Editing a nanobody against a DUF5329 protein

The target is the DUF5329 domain-containing protein of the Solemya elarraichensis gill symbiont: MEQVLKKAVNFSALIIVSSASAGLQPAEQEAIDHLLNFVSQTDCKINRNGSYHDGPEAVAHIQKKYDYFKDKIGSAEEFIDYSATKSAMSGKYYLVQCGQEEPGTTREWLLDELGNYRSRKN

The starting binder is a 118-residue nanobody: QVQLVESGGGLVQAGGSLRLSCVVSGSISDDYIMGWYRQAPGKQRELVAAISSRGSTYYVDSVKGRFTISKDNAKKTVYLQMNSLKPEDTADYFCNLRVVGRGSDRVWGQGTQVTVSS

Co-folded model of the target and the binder:
């Protein structure tokens, strides 16, 4: 009787219910918040459709796109792709120029920072 | 050179309000970003809010709807209006200035303490 009950309790095994939520996991939300803070603090120039923008101005635009695409964004990588990669209207990639260096894409810039952020969290 | 002096910190009860001021002395370029940062004991300094010379603003999520950053160009002053203060807002608050495109020209103020009692 007791042995059977102990076996039944053991067979009530860990069902780790990962909520396959349609939304954003807390760790991914923290990564997205980090990226927004990172852009807001940059002294690099952001080029969007040929016009230069400062960090807070660029974040305002990224935030607007994030809000629009929020239902489709389940990771920091998807946040970058939907909100901070290219103009939907023109198809042009956003560029970033730090100091006098040759411009790169904001996509690569943010993926690099995401990697740095995740390494520091370990 | 450019110097930043913060004021307006103090002790306030939870739910209360404070207005921080950051006065800029010296010449600044036309293309700058100013921000408020905070540092609680044992924690890293973190961004709170930023405003560019072009007037664009940014807020971290924990202060959105409660804090407002603004500037007065004639007084060379940046403000942080802090409403609905929480004990979690207790920190030293620092003003920061940086020049767009320069990479390393960052200026910090001395800080002003904000203590929110429950």
């Amino acid at each position: 009787m007791e042995q059977v009950l102990k076996k039944a309790v053991n067979f009530s095994a860990l069902i780790i219910v990962s909520s396959a939520s349609a939304g954003l996991q807390p760790a991914e939300q923290e990564a997205i918040d980090h990226l927004l803070n990172f852009v807001s603090q940059t002294d690099c120039k952001i080029n969007r459709n040929g016009s230069y923008h400062d960090g807070p101005e660029a974040v305002a635009h990224i935030q607007k796109k994030y809000d629009y695409f929020k239902d489709k964004i389940g990771s920091a990588e998807e946040f970058i792709d939907y909100s901070a990669t290219k103009s939907a209207m023109s198809g042009k990639y956003y560029l970033v120029q730090c100091g006098q260096e040759e411009p790169g894409t904001t996509r690569e810039w943010l993926l690099d920072e995401l990697g740095n952020y995740r390494s520091r969290k370990n | 050179q450019v110097q930043l002096v913060e004021s307006g910190g103090g002790l306030v009860q939870a739910g209360g309000s404070l207005r921080l001021s950051c006065v800029v002395s010296g010449s600044i370029s036309d293309d700058y970003i100013m921000g408020w940062y905070r540092q609680a004991p044992g924690k890293q300094r973190e961004l709170v809010a930023a405003i560019s010379s072009r007037g664009s603003t940014y807020y971290v999520d924990s202060v959105k709807g409660r804090f407002t950053i603004s500037k007065d160009n004639a007084k060379k002053t940046v403000y942080l209006q802090m409403n609905s203060l929480k004990p979690e807002d207790t920190a030293d608050y620092f003003c920061n200035l940086r020049v767009v495109g320069r990479g390393s020209d960052r200026v910090w103020g001395q800080g002003t303490q904000v203590t929110v009692s429950s």

The site spans the target's helical residues from Asp33 to Gln41, a loop containing Asp43, strand residues Lys45 and Tyr52, and the stretch from Asp54 to Gln63, with the Cys98 to Glu101 loop alongside. It mixes acidic and other polar side chains with nonpolar ones such as Leu36, Pro56 and Val59. The nanobody meets it with its three binding loops, CDR1 to CDR3, and part of its framework. Residues are numbered sequentially along each chain, not by an antibody scheme. All structures and effects of edits described here are computed, not measured.

The first variant is Arg98Pro, in CDR3. The binder's Arg98 lies against target Gln41 and Asp43 and hydrogen-bonds to the Gln41 backbone. The edit is predicted to make the binder far less potent at binding than the starting design. No reliable pose emerges. Proline cannot donate that hydrogen bond and restricts the backbone, and either effect could unsettle the loop.

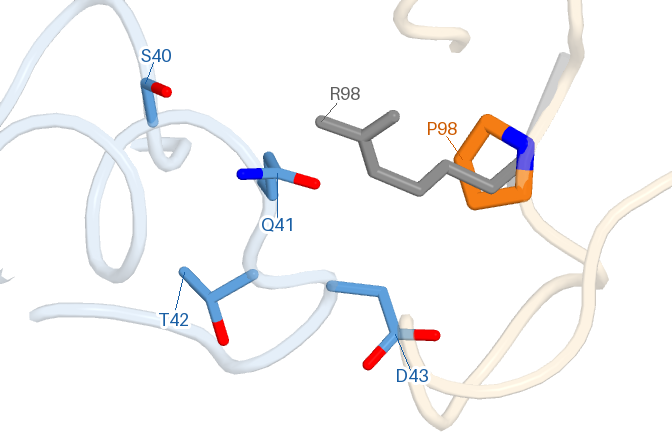
Arg98Pro laid onto the earlier pose, with the old side chain gray, the new one orange, and target residues Ser40 to Asp43 blue. In every panel, a dashed line is a polar contact in that particular model; the description keeps to bonds found in a majority of the models.

Arg54Lys alters a CDR2 residue that forms a salt bridge with target Glu57. Its predicted affinity trails that of the starting design, which remains the current lead. Lysine keeps the bridge and also rests against Glu57, so the contacts do not explain the loss. Arginine's broader charged group may simply suit this spot better.

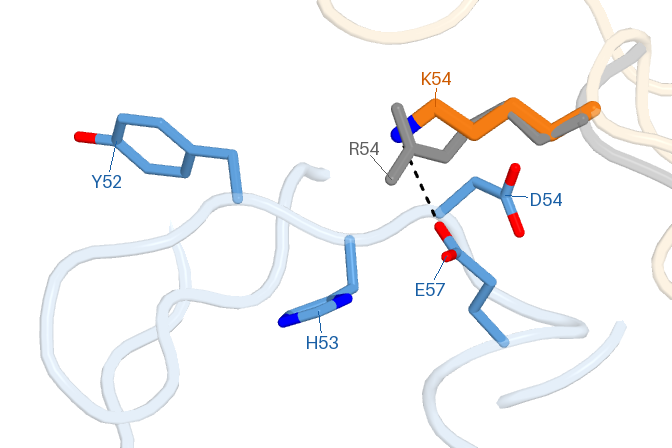
Arg54Lys beside target Tyr52, Asp54 and Glu57.

The binder is next changed by Ala50Thr, at a CDR2 alanine that only grazes target Pro56. Predicted binding improves, and this variant becomes the current lead. Thr50 hydrogen-bonds to the backbone of target Ser40, probably taking up a partner that alanine could not use. Binder Ile33 and Ser52 also gain contact with target Asp54, and binder Leu47 with target Asn37, while Arg98 loses its packing against target Gln41.

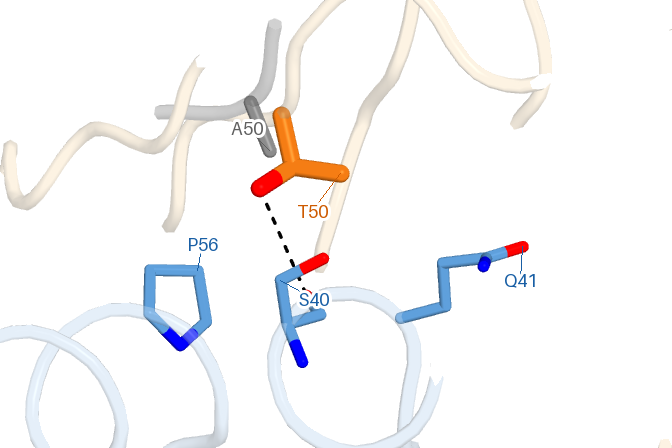
Ala50Thr with target Ser40, Gln41 and Pro56.

Val100Leu lengthens a CDR3 side chain that sits against target Lys45 and Tyr52. For this variant, the modelled interface binds far worse than that of the current lead, and the binder cannot be placed with confidence. Both residues are hydrophobic, so valine's shorter shape, branched close to the backbone, is probably what matters.

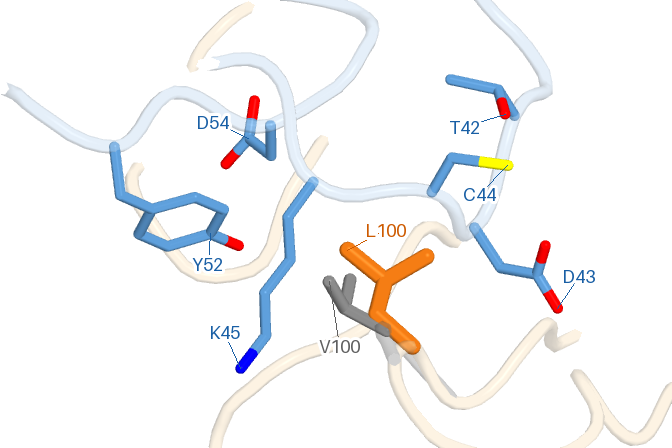
Val100Leu laid onto the earlier pose, near target Lys45 and Tyr52.

Ser52Glu/Gly103Ala changes two binder loops. Ser52 in CDR2 hydrogen-bonds to target Asp54 and lies against it and Pro56, while Gly103 in CDR3 only brushes target Asp43 and Gly99. All told, the variant is predicted to bind far more weakly than the current lead, with no dependable pose. Repulsion between the new glutamate and Asp54 is plausible, but the effects of the two edits cannot be separated.

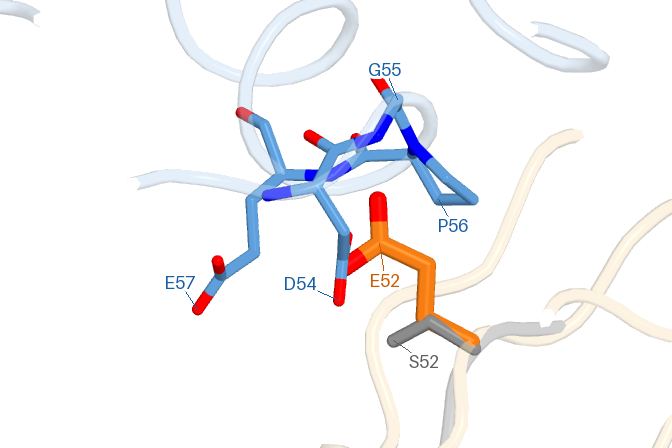
Ser52Glu laid onto the earlier pose, near target Asp54, Pro56 and Glu57.

Ser52Lys/Tyr58Thr replaces the same serine along with a CDR2 tyrosine that covers target Leu36, Asn37, Ser40 and Val59 and hydrogen-bonds to Asn37. The pair is expected to leave the binder much less potent at binding than the current lead. No trustworthy complex results. Lysine might be too long despite complementing the nearby acids, and threonine could hardly cover the tyrosine's patch. Either may be responsible.

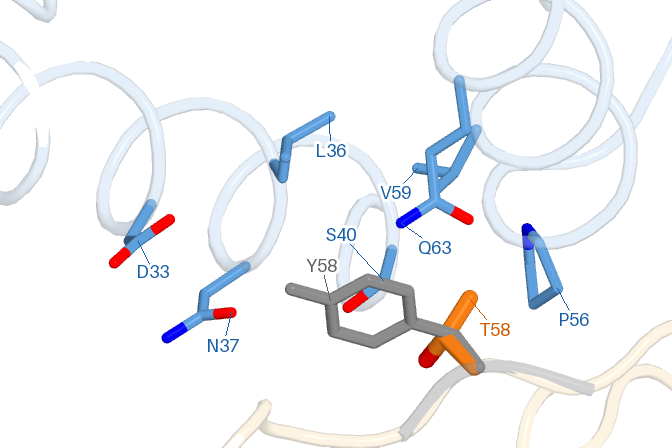
Tyr58Thr laid onto the earlier pose, near target Leu36, Asn37, Ser40 and Val59.

Ile33His edits a CDR1 residue resting on target Asp54 and Pro56. The computed affinity falls below that of the current lead. Histidine keeps these contacts, reaches target Gln41 and hydrogen-bonds to the Thr42 backbone, and the backbone of binder Ser53 gains a bond to Asp54. However, binder Thr50 and Ser52 lose their hydrogen bonds to Ser40 and Asp54. The ring seems to shift its neighbors out of more useful interactions.

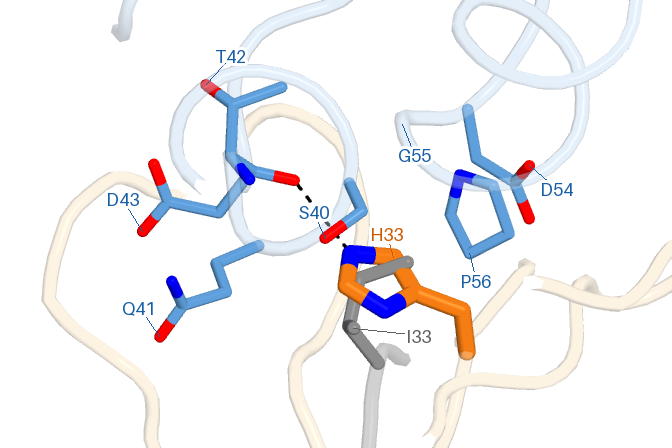
Ile33His among target Gln41, Thr42, Asp54 and Pro56.

Gly101Ile changes the binder where the CDR3 backbone hydrogen-bonds to the backbone of target Asp43. What follows is a large predicted impairment relative to the current lead, and the binding arrangement becomes uncertain. Although a backbone bond uses no side chain, it may depend on a conformation or close approach that glycine allows and isoleucine does not.

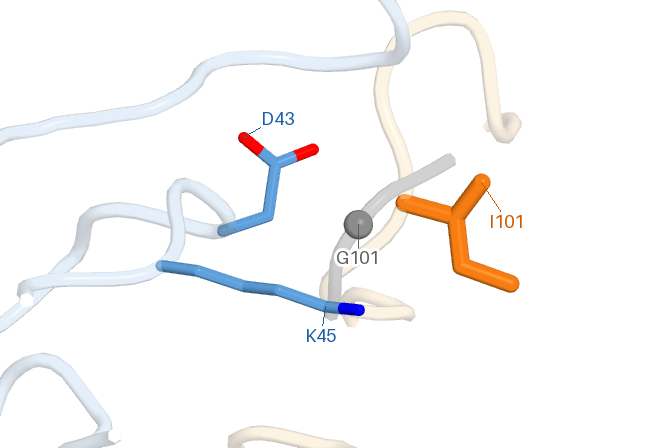
Gly101Ile laid onto the earlier pose, near target Asp43 and Lys45.

Val100Trp puts an aromatic side chain at the binder position facing target Lys45 and Tyr52. The resulting interface is predicted to bind far worse than that of the current lead, and no convincing pose is found. Together with the leucine result, this suggests that the position has little tolerance for residues larger than valine.

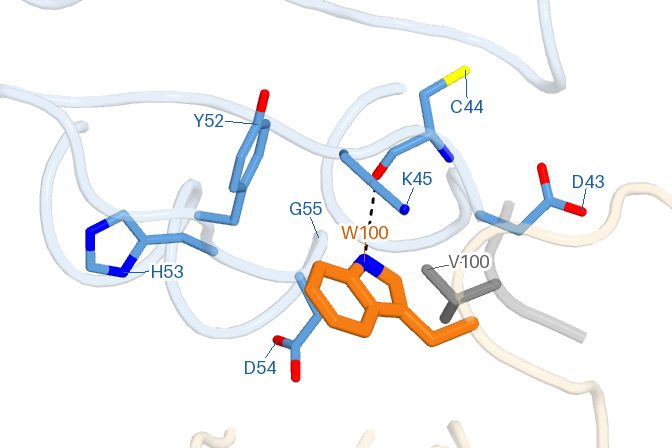
Val100Trp with target Lys45, Tyr52 and Asp54.

Thr57Lys replaces a CDR2 residue in marginal contact with target Pro56. Overall, the variant is predicted to bind about as well as the current lead, and it is not carried forward. Lysine remains just as peripheral. A positive charge apparently adds little at this acidic site unless it finds a partner.

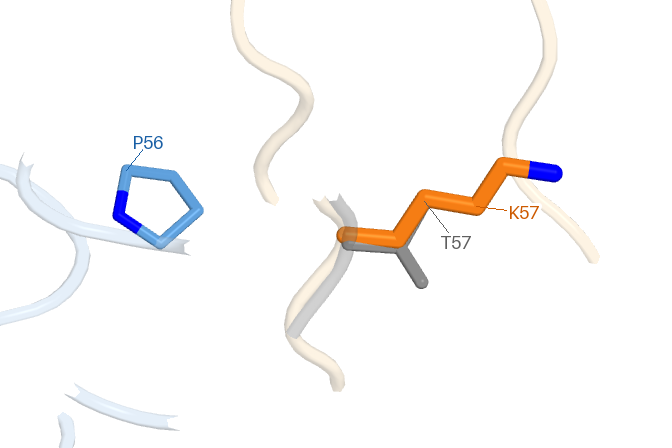
Thr57Lys beside target Pro56.

Gly103Arg edits the CDR3 glycine that skirts target Asp43 and Gly99. It is predicted to make the binder more potent at binding, and joins Ala50Thr in the current lead. Arg103 lies against target Cys98 and forms a salt bridge with Glu101. Its length and charge probably let it extend the interface to a loop that glycine scarcely reached.

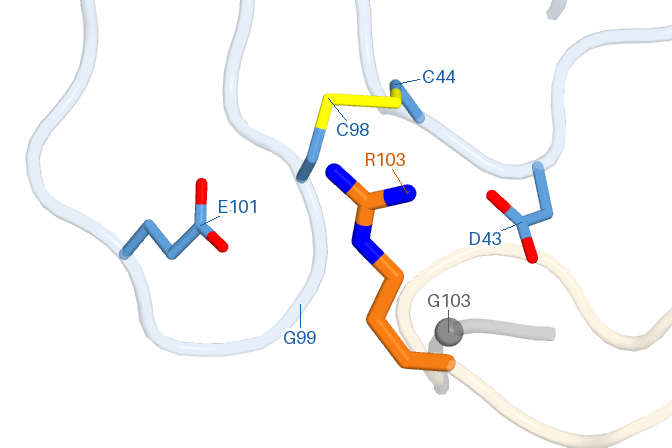
Gly103Arg with target Asp43, Cys98 and Glu101.

Tyr58Ile exchanges the binder tyrosine over target Leu36, Asn37, Ser40 and Val59 for an aliphatic residue. Its predicted affinity lags far behind that of the current lead, and its placement is unresolved. Hydrophobicity alone seems insufficient here, since isoleucine has neither the broad ring nor a group that can hydrogen-bond to Asn37.

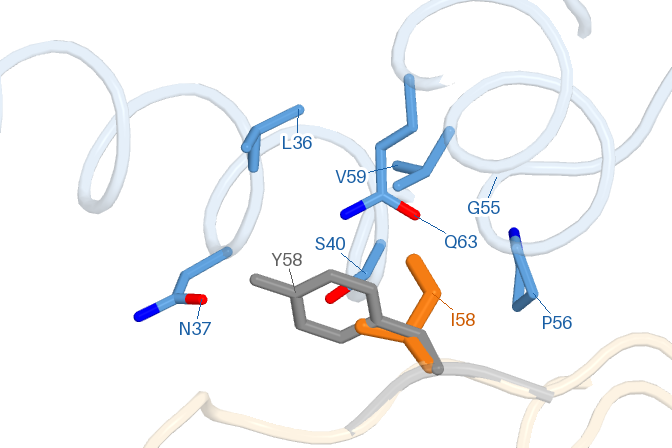
Tyr58Ile laid onto the earlier pose, near target Leu36, Asn37, Ser40 and Val59.

Ile33Val/Ser104Gly trims two binder residues. Ile33 contacts target Asp54 and Pro56, whereas Ser104 in CDR3 hardly meets target Asp43. The result is enhanced predicted binding, and both edits enter the current lead. Val33 retains only the Pro56 contact, Gly104 stays marginal, and binder Arg98 loses a salt bridge to Asp43 present in the previous lead. These contacts do not explain the gain, and neither edit can be credited alone.

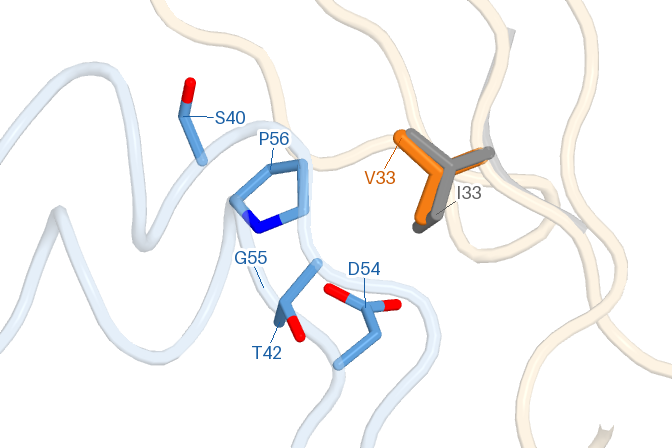
Ile33Val beside target Asp54 and Pro56.

Thr50Phe/Thr57Pro replaces two CDR2 threonines. Thr50 touches target Ser40 and hydrogen-bonds to its backbone, while Thr57 grazes target Pro56. For this variant, the computed interface binds far worse than that of the current lead. Phe50 contacts Ser40 and Gln41 without the hydrogen bond, Pro57 makes no consistent contact, and binder Ser52 loses its bond to target Asp54, though the Ser53 backbone gains one. The ring's bulk, proline's rigidity or both may displace CDR2.

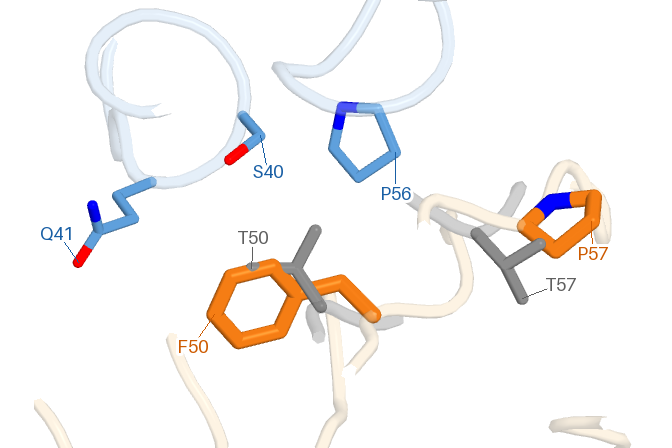
Thr50Phe/Thr57Pro with target Ser40, Gln41 and Pro56.

Asp31Leu/Ser52Phe substitutes two polar binder residues. In the current lead, Asp31 in CDR1 hydrogen-bonds to target Tyr52, and binder Ser52 to target Asp54. Taken together, the edits give far weaker predicted binding. The binder adopts a different pose, with Phe52 against target Ser40 and Val59, and Leu31 just skimming Pro56, Glu57 and Ala60. Lost hydrogen bonds or added bulk could drive the move, and each edit's share is unknown.

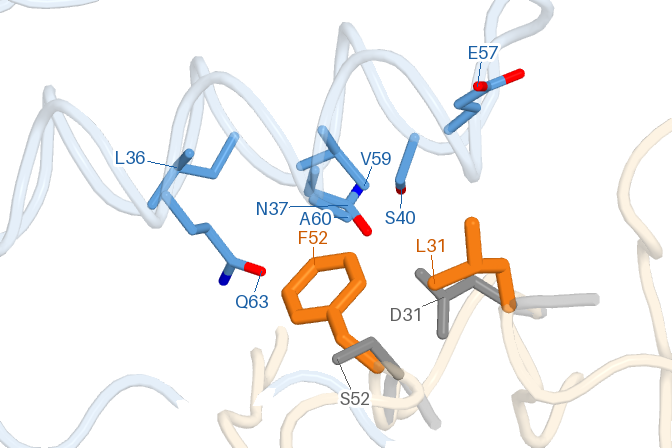
Asp31Leu/Ser52Phe with the old binder laid onto the new pose, near target Ser40, Glu57, Val59 and Ala60.

Asp31Ala/Tyr58Arg alters the binder aspartate bonded to target Tyr52 and the binder tyrosine covering the helical patch around target Asn37. The pair is predicted to render the binder far less potent at binding than the current lead. No credible pose is obtained. Arginine may be a poor match for that partly nonpolar patch, although the edit at position 31 could also contribute.

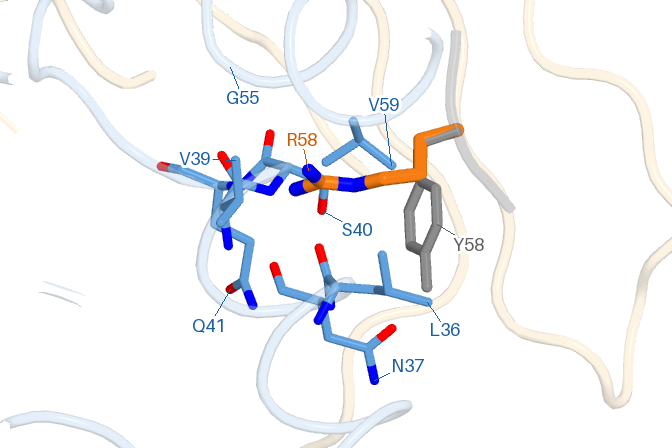
Tyr58Arg laid onto the earlier pose, near target Leu36, Asn37, Ser40 and Val59.

Tyr58Val places a small branched residue where the binder's tyrosine spans target Leu36, Asn37, Ser40 and Val59. Its modelled affinity falls far short of that of the current lead. Valine touches Ser40, Pro56 and Val59 but misses Leu36 and Asn37. Binder Thr50 also loses its hold on Ser40, while Arg98 gains bonds to the target backbone at Ser40 and Thr42. As with isoleucine, the likely deficit is the tyrosine's reach and hydrogen bond.

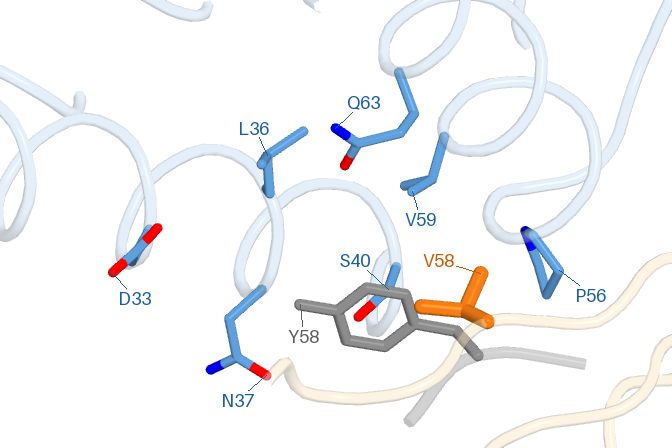
Tyr58Val with target Leu36, Asn37, Ser40, Pro56 and Val59.

The best design overall is Ile33Val/Ala50Thr/Gly103Arg/Ser104Gly, which has a confidently modelled interface and is predicted to bind far better than the starting nanobody: QVQLVESGGGLVQAGGSLRLSCVVSGSISDDYVMGWYRQAPGKQRELVATISSRGSTYYVDSVKGRFTISKDNAKKTVYLQMNSLKPEDTADYFCNLRVVGRRGDRVWGQGTQVTVSS

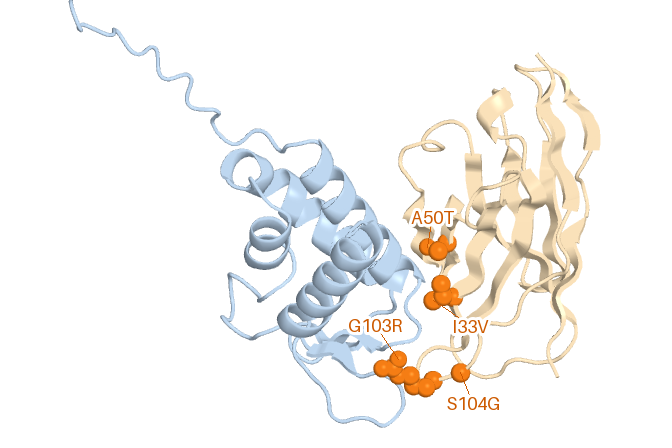
The final complex, with the target pale blue, the binder pale orange, and side chains that differ from the start as orange spheres.

The predictions favor a binder that keeps tyrosine at position 58 to cover target Leu36, Asn37, Ser40 and Val59. Nearby they favor small hydroxyl-bearing residues: Thr50 for the target's Ser40 backbone and Ser52 for its Asp54, although Ser52 is only ever edited in combination. Arginine is favored where it reaches a target acid, at position 54 for Glu57 and at 103 for Glu101. Position 33 suits a compact nonpolar residue over target Pro56, with valine supported only alongside Gly104. CDR3 fares best with Arg98 and Gly101 at target Asp43 and with Val100 against target Tyr52. Framework Tyr37 and Leu47 also contact the target, at Gln41, but remain untested.

The predictions disfavor smaller aliphatic residues at binder position 58, added bulk at 100 or 101, proline at 98, histidine at 33 and lysine at 54. Large residues at 50 and large or charged ones at 52 also look unfavorable, though that evidence comes from paired edits.